The target is a DUF3168 domain-containing protein from an uncultured Megasphaera species.

Target sequence: MEPRSIPLNEIQRALYELLSHGLVGIPVYDRIPGGKEKMPYIWLGDFSGEPVTDTKGILLHRVRQVLDVWSDQPGKKEISRILGEIVYLTTYGRLPLQGYTQIGNTRIASYETMPEVYPNGTGAYHGRLVMEYMVTEEENR

Starting nanobody, numbered sequentially along the chain: QVQLQESGGGLVQAGGSLRLSCAVSGIPVSHYFLYWYRQAPGKQRELVAIIRPLGSIYYADSAKGRFTISRDNTKNTVYLQMDNLKPEDTAVYYCNALQGYRTYWGQGTQVTVSS

The predicted pose of the binder on its target:
């Protein structure tokens, strides 16, 4: 069965709304940051999808969404807390999507933090969270 | 069954204080994003404060320095301490809990600040 549509915009919309509501005070960007954003912030980064067929021939979309989180605090406490709060917010329940149904819960595929140290001795922490969604197309749009 | 019930509202003179309570049953308050909202007559509902599962707190600009959100995990209760109240704080105050996309609302408690 061939896909009739691509769920990427709906997943991004629903996730943006969820993050913006749960993490008020931490800006969420769905566009490429310009480099002057005040930290901390969350960027809805790369996302991709592939159509897959389950064992019964039902078409699913497997979507991966990267979240990039930035913190300019001098240690890992803030970045780790933000990542943890995102996990609390996103892995329980299913996104409300128009035209699609999420199958199962959001899976956390990976998480990591990376320091960034600048020549002037200041720095930041970059957190990266990869989330996986499985969705099926609803028959009546 | 999850239920949220606000209390502690009432009439108070400007400059006074009130403490709102939100008693929560059916879920542990420590695992949820917990919010206070308010809605004045003829206005849209606005966010007042958030306490998050890992302890971070957010205040709207209108609340900073005057209001304090807290929770008591043993009583499963969320609080909003409101100090130096002004007539513009008059509104129905709502407690709200969120985990994932599951959201639960209280029925609200009226706060009226007279001049």
């Amino acid at each position: 069965m061939e896909p009739r549509s691509i769920p990427l915009n709906e997943i991004q919309r629903a996730l943006y709304e969820l993050l913006s509501h749960g993490l008020v005070g931490i800006p969420v960007y769905d566009r490429i940051p310009g480099g002057k954003e005040k930290m901390p912030y969350i960027w809805l980064g790369d996302f991709s999808g592939e159509p897959v067929t389950d064992t019964k021939g039902i078409l699913l979309h497997r979507v991966r969404q990267v979240l990039d989180v930035w913190s300019d605090q001098p240690g890992k406490k803030e970045i780790s807390r933000i990542l943890g709060e995102i996990v609390y917010l996103t892995t329980y329940g299913r996104l409300p999507l128009q035209g699609y149904t999420q199958i199962g819960n959001t899976r956390i595929a990976s998480y990591e933090t990376m320091p960034e140290v600048y020549p002037n001795g200041t720095g930041a922490y970059h957190g990266r969270l990869v989330m996986e969604y499985m969705v099926t197309e609803e028959e009546n749009r | 069954q999850v239920q949220l019930q606000e209390s502690g509202g009432g009439l108070v003179q400007a400059g006074g204080s009130l403490r709102l309570s939100c008693a929560v049953s059916g879920i542990p308050v420590s695992h949820y994003f917990l919010y206070w909202y308010r809605q004045a007559p003829g206005k849209q509902r606005e966010l007042v404060a958030i306490i998050r599962p890992l302890g971070s707190i957010y205040y709207a600009d209108s609340a900073k320095g005057r209001f304090t959100i807290s929770r008591d995990n043993t009583k499963n209760t969320v609080y909003l301490q409101m100090d130096n109240l002004k007539p513009e704080d008059t509104a129905v105050y709502y407690c709200n809990a969120l985990q994932g996309y599951r959201t639960y609302w209280g029925q609200g408690t009226q706060v009226t600040v007279s001049s």

Nothing here has been measured: all structures and effects on binding are computed predictions.

Round 1: what does H31I + Y101T + R102V do to the starting nanobody?

Result: the combination is predicted to be strongly advantageous, and all three edits carry forward. In CDR3, Y101 lay against the target loop from G93 to P96. The smaller T101 touches target L18, R94 and L95 and forms hydrogen bonds to the loop's backbone, including a main-chain pairing with Y92. Meanwhile, I31 in CDR1 settles against target Y88 and V102 against target Y92, rings that the old side chains only grazed. Branched hydrophobic groups suit such aromatic surfaces, but no single edit can take the credit.

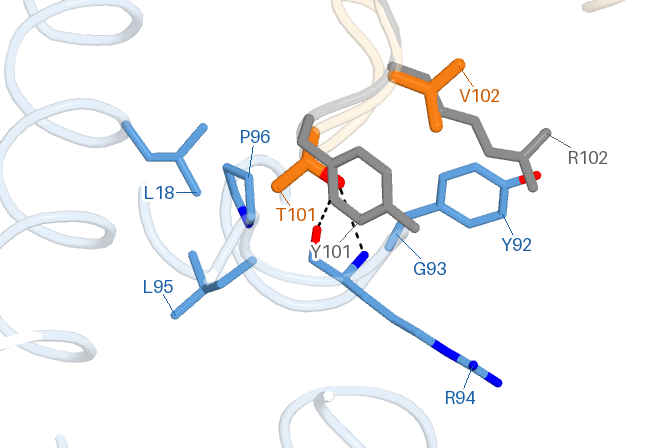
Y101T and R102V beside target L18 and Y92 to P96, with old side chains gray, new ones orange and target residues blue. Only one of the repeated predictions is pictured each time, with dashes for its possible hydrogen bonds; the description keeps to bonds found in a majority of the models.

Round 2: how does P53I fare in CDR2?

Result: it is predicted to be severely damaging. Isoleucine rests on target Y88, as proline did. Binder F33, however, loses Y88 and picks up target L23, while the backbone of binder S56 gains a hydrogen bond to target E85. Proline restricts backbone shape, so it may hold CDR2 in a form that lets its neighbors fit around Y88.

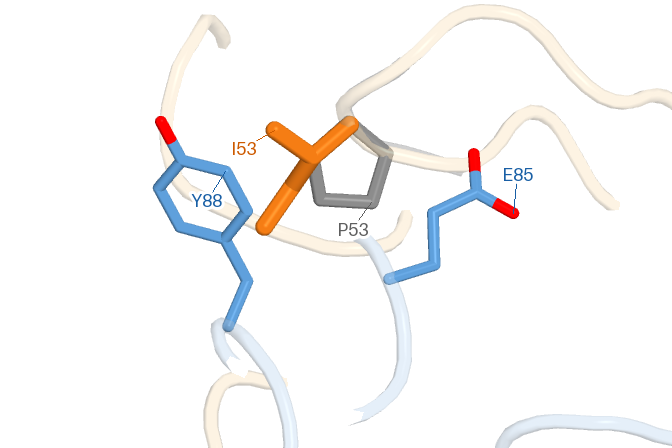
P53I with target E85 and Y88.

Round 3: what comes of F33L + Y35A + P53D + T101S?

Result: these edits are predicted to be highly damaging. The variant has no reliable placement on the target, so only the old contacts can guide us. In CDR1, F33 covered target G22, E85, Y88 and L89, and Y35 hydrogen-bonded to the backbone of target H21. Both side chains shrink, a negative charge replaces the proline beside target Y88, and binder position 101 loses a methyl group. Any of these could contribute.

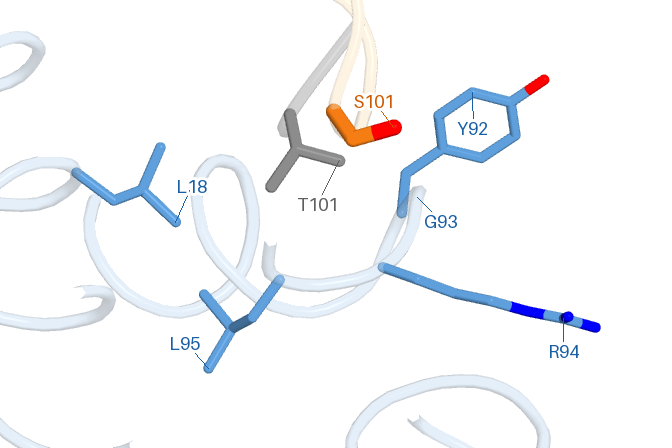
T101S, laid onto the earlier design's pose, near target L18 and Y92 to L95.

Round 4: where does S30R + Y58N + T101Y lead?

Result: to a change predicted to be very damaging. Binder position 30, in CDR1, has no lasting target contact with either residue. In CDR2, Y58 lay across target V24 and G25, which the shorter, polar N58 hardly reaches. The restored Y101 touches target R94, L95 and P96 but lacks threonine's hydrogen bonds to that loop. Binder Y35 gains a hydrogen bond to target H21, and binder L98 loses target L89. Poorer fit at both target loops is a plausible cause.

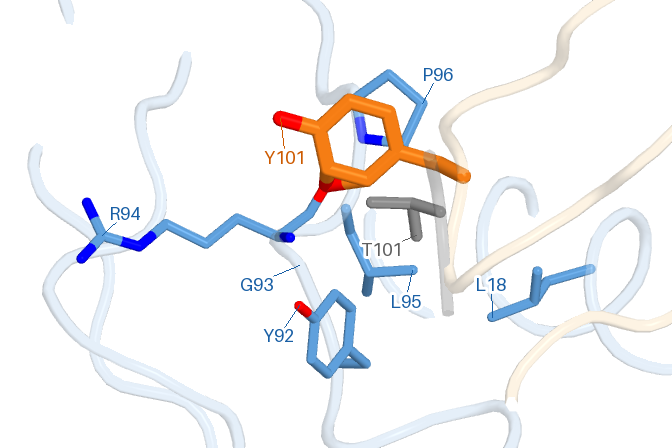
T101Y next to target L18 and Y92 to P96.

Round 5: what is the effect of Y35Q + G55R + Y58I + L98I?

Result: the set is predicted to be heavily damaging, and no convincing complex emerges. The nanobody gives up the aromatic rings that met target H21, V24 and G25, and reshapes the CDR3 leucine that touched target L89. It also puts a long, charged side chain at G55 in CDR2, which only brushed target E85. Arginine could in principle pair with that glutamate, but nothing here shows it doing so.

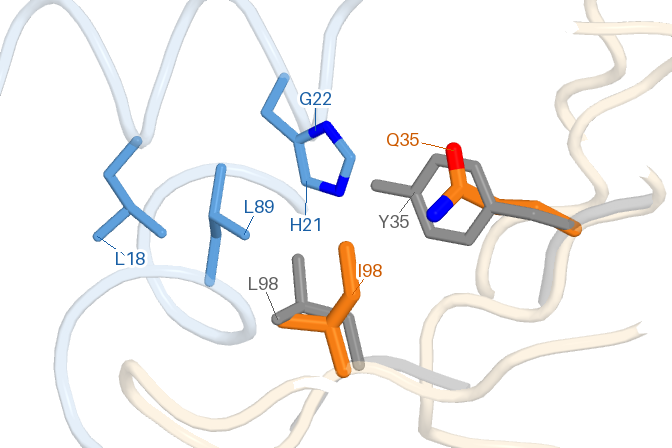
L98I and Y35Q, overlaid on the earlier pose, with target L18, H21, G22 and L89.

Round 6: what happens with P53M alone?

Result: methionine is predicted to be severely damaging, leaving the binding position uncertain. Like isoleucine, it is hydrophobic enough to suit target Y88. That both do so poorly suggests that proline's compact shape or backbone constraint matters more than hydrophobicity alone.

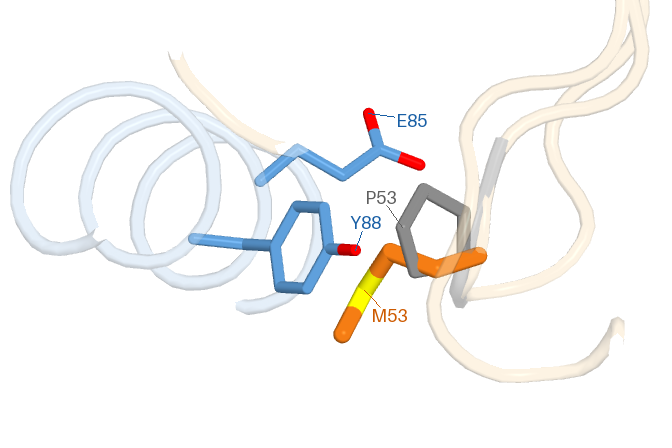
P53M beside target E85 and Y88.

Round 7: how does the nanobody respond to I31T + L98G + G100K?

Result: the trio is predicted to be very damaging, with no dependable binding arrangement. Binder I31, which rested on target Y88, becomes more polar, and L98 loses the side chain that met target L89. G100 in CDR3 sat close to target L18, Y88, L89 and Y92, a largely hydrophobic patch that may accommodate a charged lysine poorly. These effects cannot be separated.

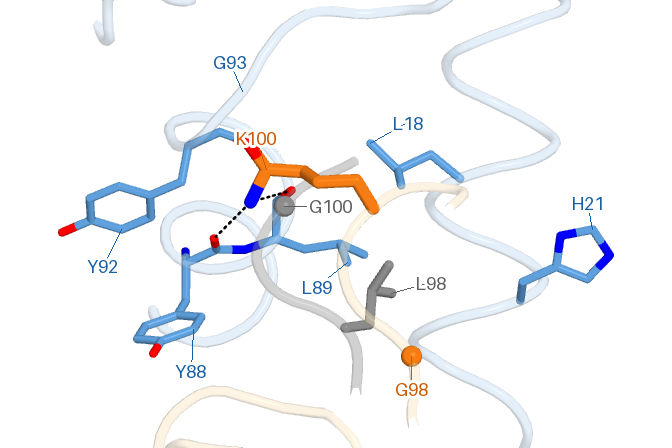
G100K and L98G near target L18, H21, Y88, L89, Y92 and G93.

Round 8: what does G100T do by itself?

Result: it is predicted to be advantageous and joins the best design so far. Where glycine only skimmed the surface, threonine touches target G93 and hydrogen-bonds to the backbone of target L89 and G93. A short hydroxyl-bearing side chain seems well suited to this spot, where a helix gives way to a loop. The neighbors adjust: binder I31 gains target Y92, and binder T101 gains target P96 but loses L18 and its main-chain pairing with Y92. Binder L98 also lets go of target L89.

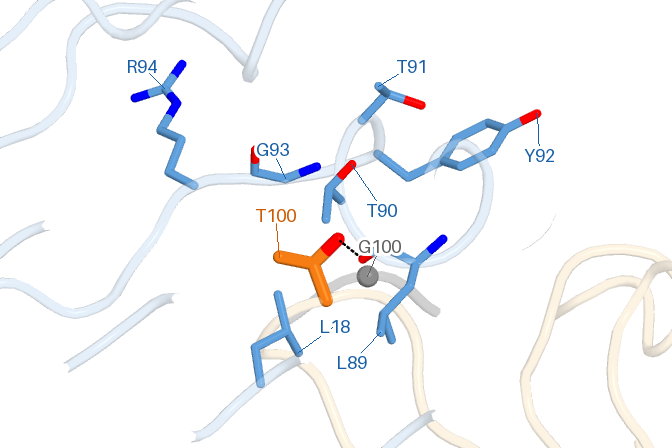
G100T with target L18 and L89 to R94.

Round 9: what about I50R in CDR2?

Result: arginine is predicted to be highly damaging, and the variant finds no well-defined position on the target. Binder I50 sat against target V24, as do binder L47 and Y58. A long, charged side chain probably disrupts this small hydrophobic cluster.

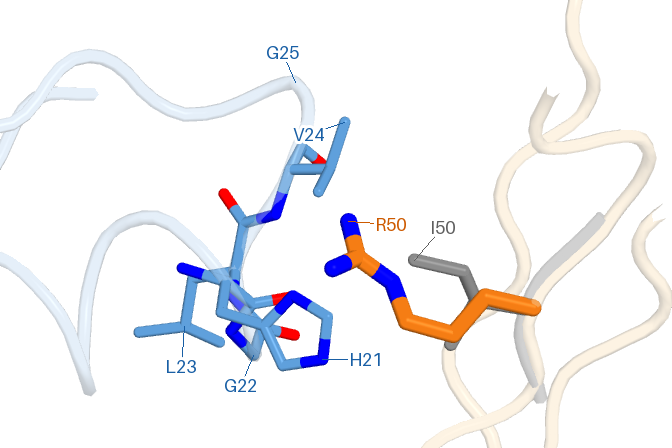
I50R, placed on the earlier design's pose, by target H21 to G25.

Round 10: how does L54H turn out?

Result: this edit is predicted to be severely damaging, again without a trustworthy complex. L54 in CDR2 lay along a target helix, touching R81, G84, E85 and Y88, with its backbone hydrogen-bonded to E85. Glycine at target position 84 leaves room for a hydrophobic side chain, and histidine's flat, polar ring may fill that space badly.

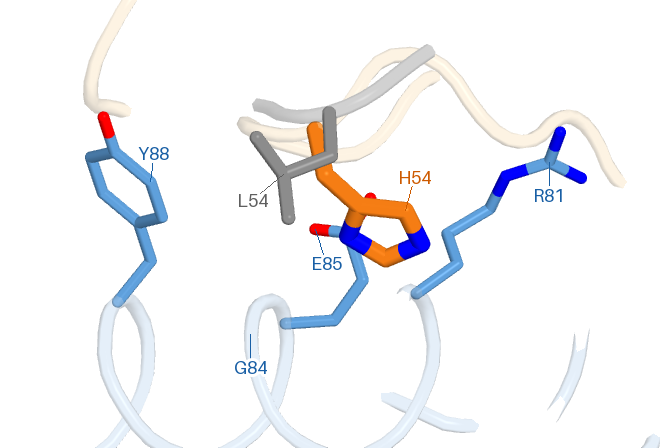
L54H, superimposed on the earlier pose, against target R81, G84, E85 and Y88.

Round 11: what follows from S56T + I57T + T100G?

Result: together they are predicted to be damaging. In CDR2, T56 keeps serine's contact with target R81 and adds a hydrogen bond to target E85, while position 57 stays off the interface. Returning to G100 removes the hydrogen bonds to target L89 and G93, and binder I31 loses target Y92. Undoing round 8 may explain the decline, though an indirect effect of I57T is also possible.

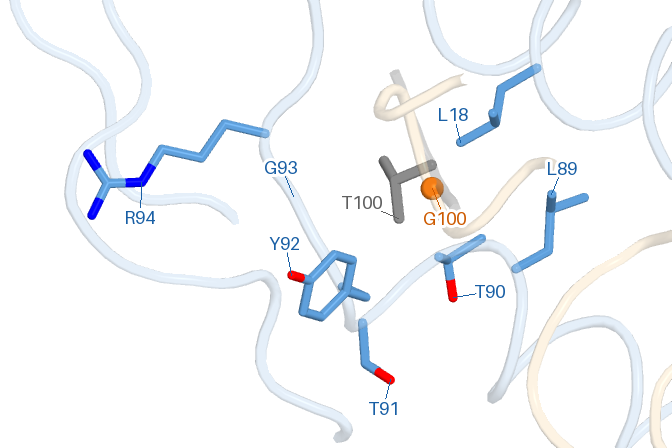
T100G near target L18 and L89 to R94.

Round 12: what does T101M bring to CDR3?

Result: the swap is predicted to be damaging. In the best design so far, T101 rests on target P96. Methionine keeps that contact and adds target R94, which binder T100 now touches too. The contacts do not explain the setback, and they show that touching more of the target need not improve a design.

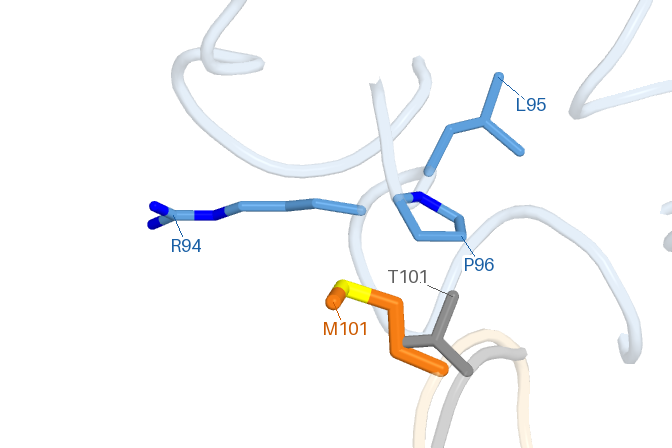
T101M alongside target R94, L95 and P96.

Round 13: how does Y35H + P53N + L54G + S56T perform?

Result: it is predicted to be strongly damaging, and its placement is unresolved. The binder loses both the proline on target Y88 and the leucine along the same helix, while also changing the residues facing target H21 and R81. Positions 53 and 54 have each proved sensitive alone, making them the likeliest causes.

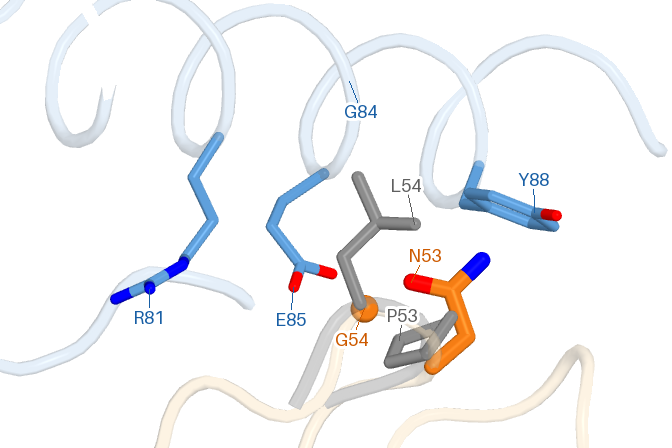
L54G and P53N, laid over the earlier pose, with target R81, G84, E85 and Y88.

Round 14: what is the outcome of I31F + L54M + L98F?

Result: these edits are predicted to be tolerated, with essentially no net change, and are not kept. Binder F31 meets target Y88 and Y92 as isoleucine did. M54 follows the helix much like leucine, adding a backbone hydrogen bond to target R81, and F98 reaches beyond target H21 to L18 and L89. Binder Y35, S56 and Q99 also gain hydrogen bonds. These sites appear to accept other hydrophobic residues, at least in combination, without benefiting overall.

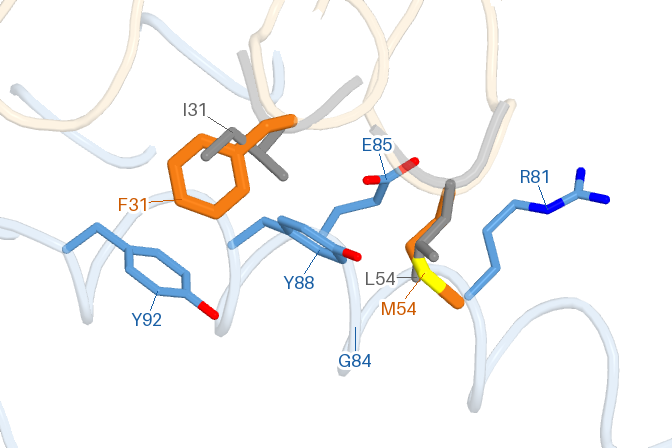
L54M and I31F with target R81, G84, E85, Y88 and Y92.

Round 15: what happens with Y32L + Y35M + S56T + T100G?

Result: the combination is predicted to be advantageous and becomes the best design so far. In CDR1, position 32 has no persistent target contact before or after, and M35 gives up tyrosine's hold on target H21. Binder T56 touches target R81 and E85, hydrogen-bonding to E85 through both side chain and backbone. G100 forfeits threonine's hydrogen bonds, but binder T101 regains target L18, R94 and the main-chain pairing with Y92. It loses target P96, and binder I31 loses target Y92.

S56T and T100G also appeared in round 11, so the difference lies in adding Y32L + Y35M, leaving I57 alone, or both. None of those residues steadily touches the target here, which suggests an indirect effect.

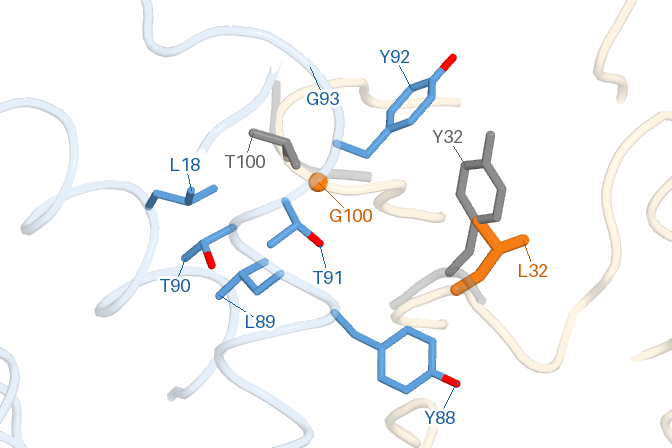
T100G and Y32L, shown with target L18 and Y88 to G93.

Round 16: how does P53G + L54M + Y58F + G100L fare?

Result: it is predicted to be very damaging, with no credible bound position. Glycine removes the proline ring from target Y88, F58 drops a hydroxyl beside target V24 and G25, and L100 adds bulk near target L89 and Y92. Since L54M was part of a tolerated set, suspicion falls more on the others, especially P53G.

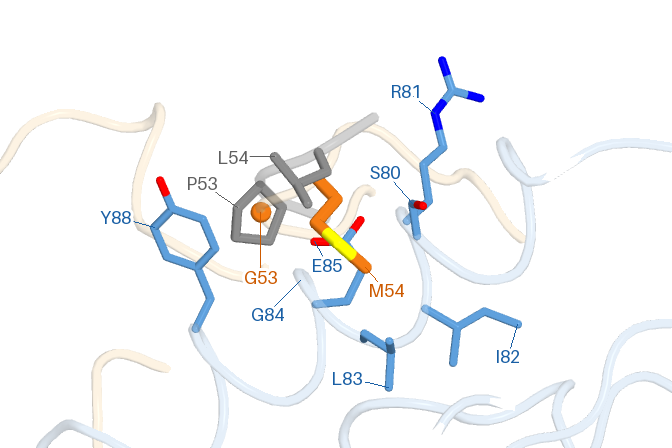
L54M and P53G, mapped onto the earlier pose, along target S80 to E85 and Y88.

The best design overall comes from round 15 and carries H31I + Y32L + Y35M + S56T + Y101T + R102V. Its interface is modelled with confidence, and it is predicted to be a large improvement on the start.

Final sequence: QVQLQESGGGLVQAGGSLRLSCAVSGIPVSILFLMWYRQAPGKQRELVAIIRPLGTIYYADSAKGRFTISRDNTKNTVYLQMDNLKPEDTAVYYCNALQGTVTYWGQGTQVTVSS

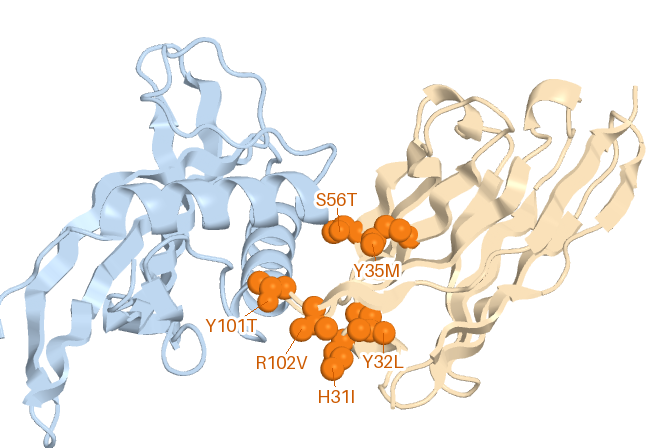
The final complex, with the target pale blue, the binder pale orange and side chains that differ from the start as orange spheres.

So what does this target want? Along its helix from R81 to L89, the predictions favor hydrophobic cover from binder I31, F33, P53 and L54, centered on target Y88. Proline looks hard to replace at 53, while 54 seems to need an aliphatic side chain such as leucine or perhaps methionine. At binder position 56, a small hydroxyl-bearing residue can hydrogen-bond to target E85.

Around target V24, the favored designs keep the hydrophobic cluster of binder L47, I50 and Y58. Binder R52 bonds to the backbone of target G22 and V24, although it was never varied. In CDR3, they place L98 against target H21, Q99 and V102 against target Y92, and a compact threonine at 101, where it can engage the loop's backbone. Binder position 100 works as threonine or glycine, depending on the other edits, and Y35's hydrogen bond appears dispensable.

The predictions argue against replacing binder P53, putting arginine at 50 or histidine at 54, and using methionine at 101. With less certainty, they also discourage tyrosine at 101, long side chains at 100, and giving up the aromatic rings at 33 and 58.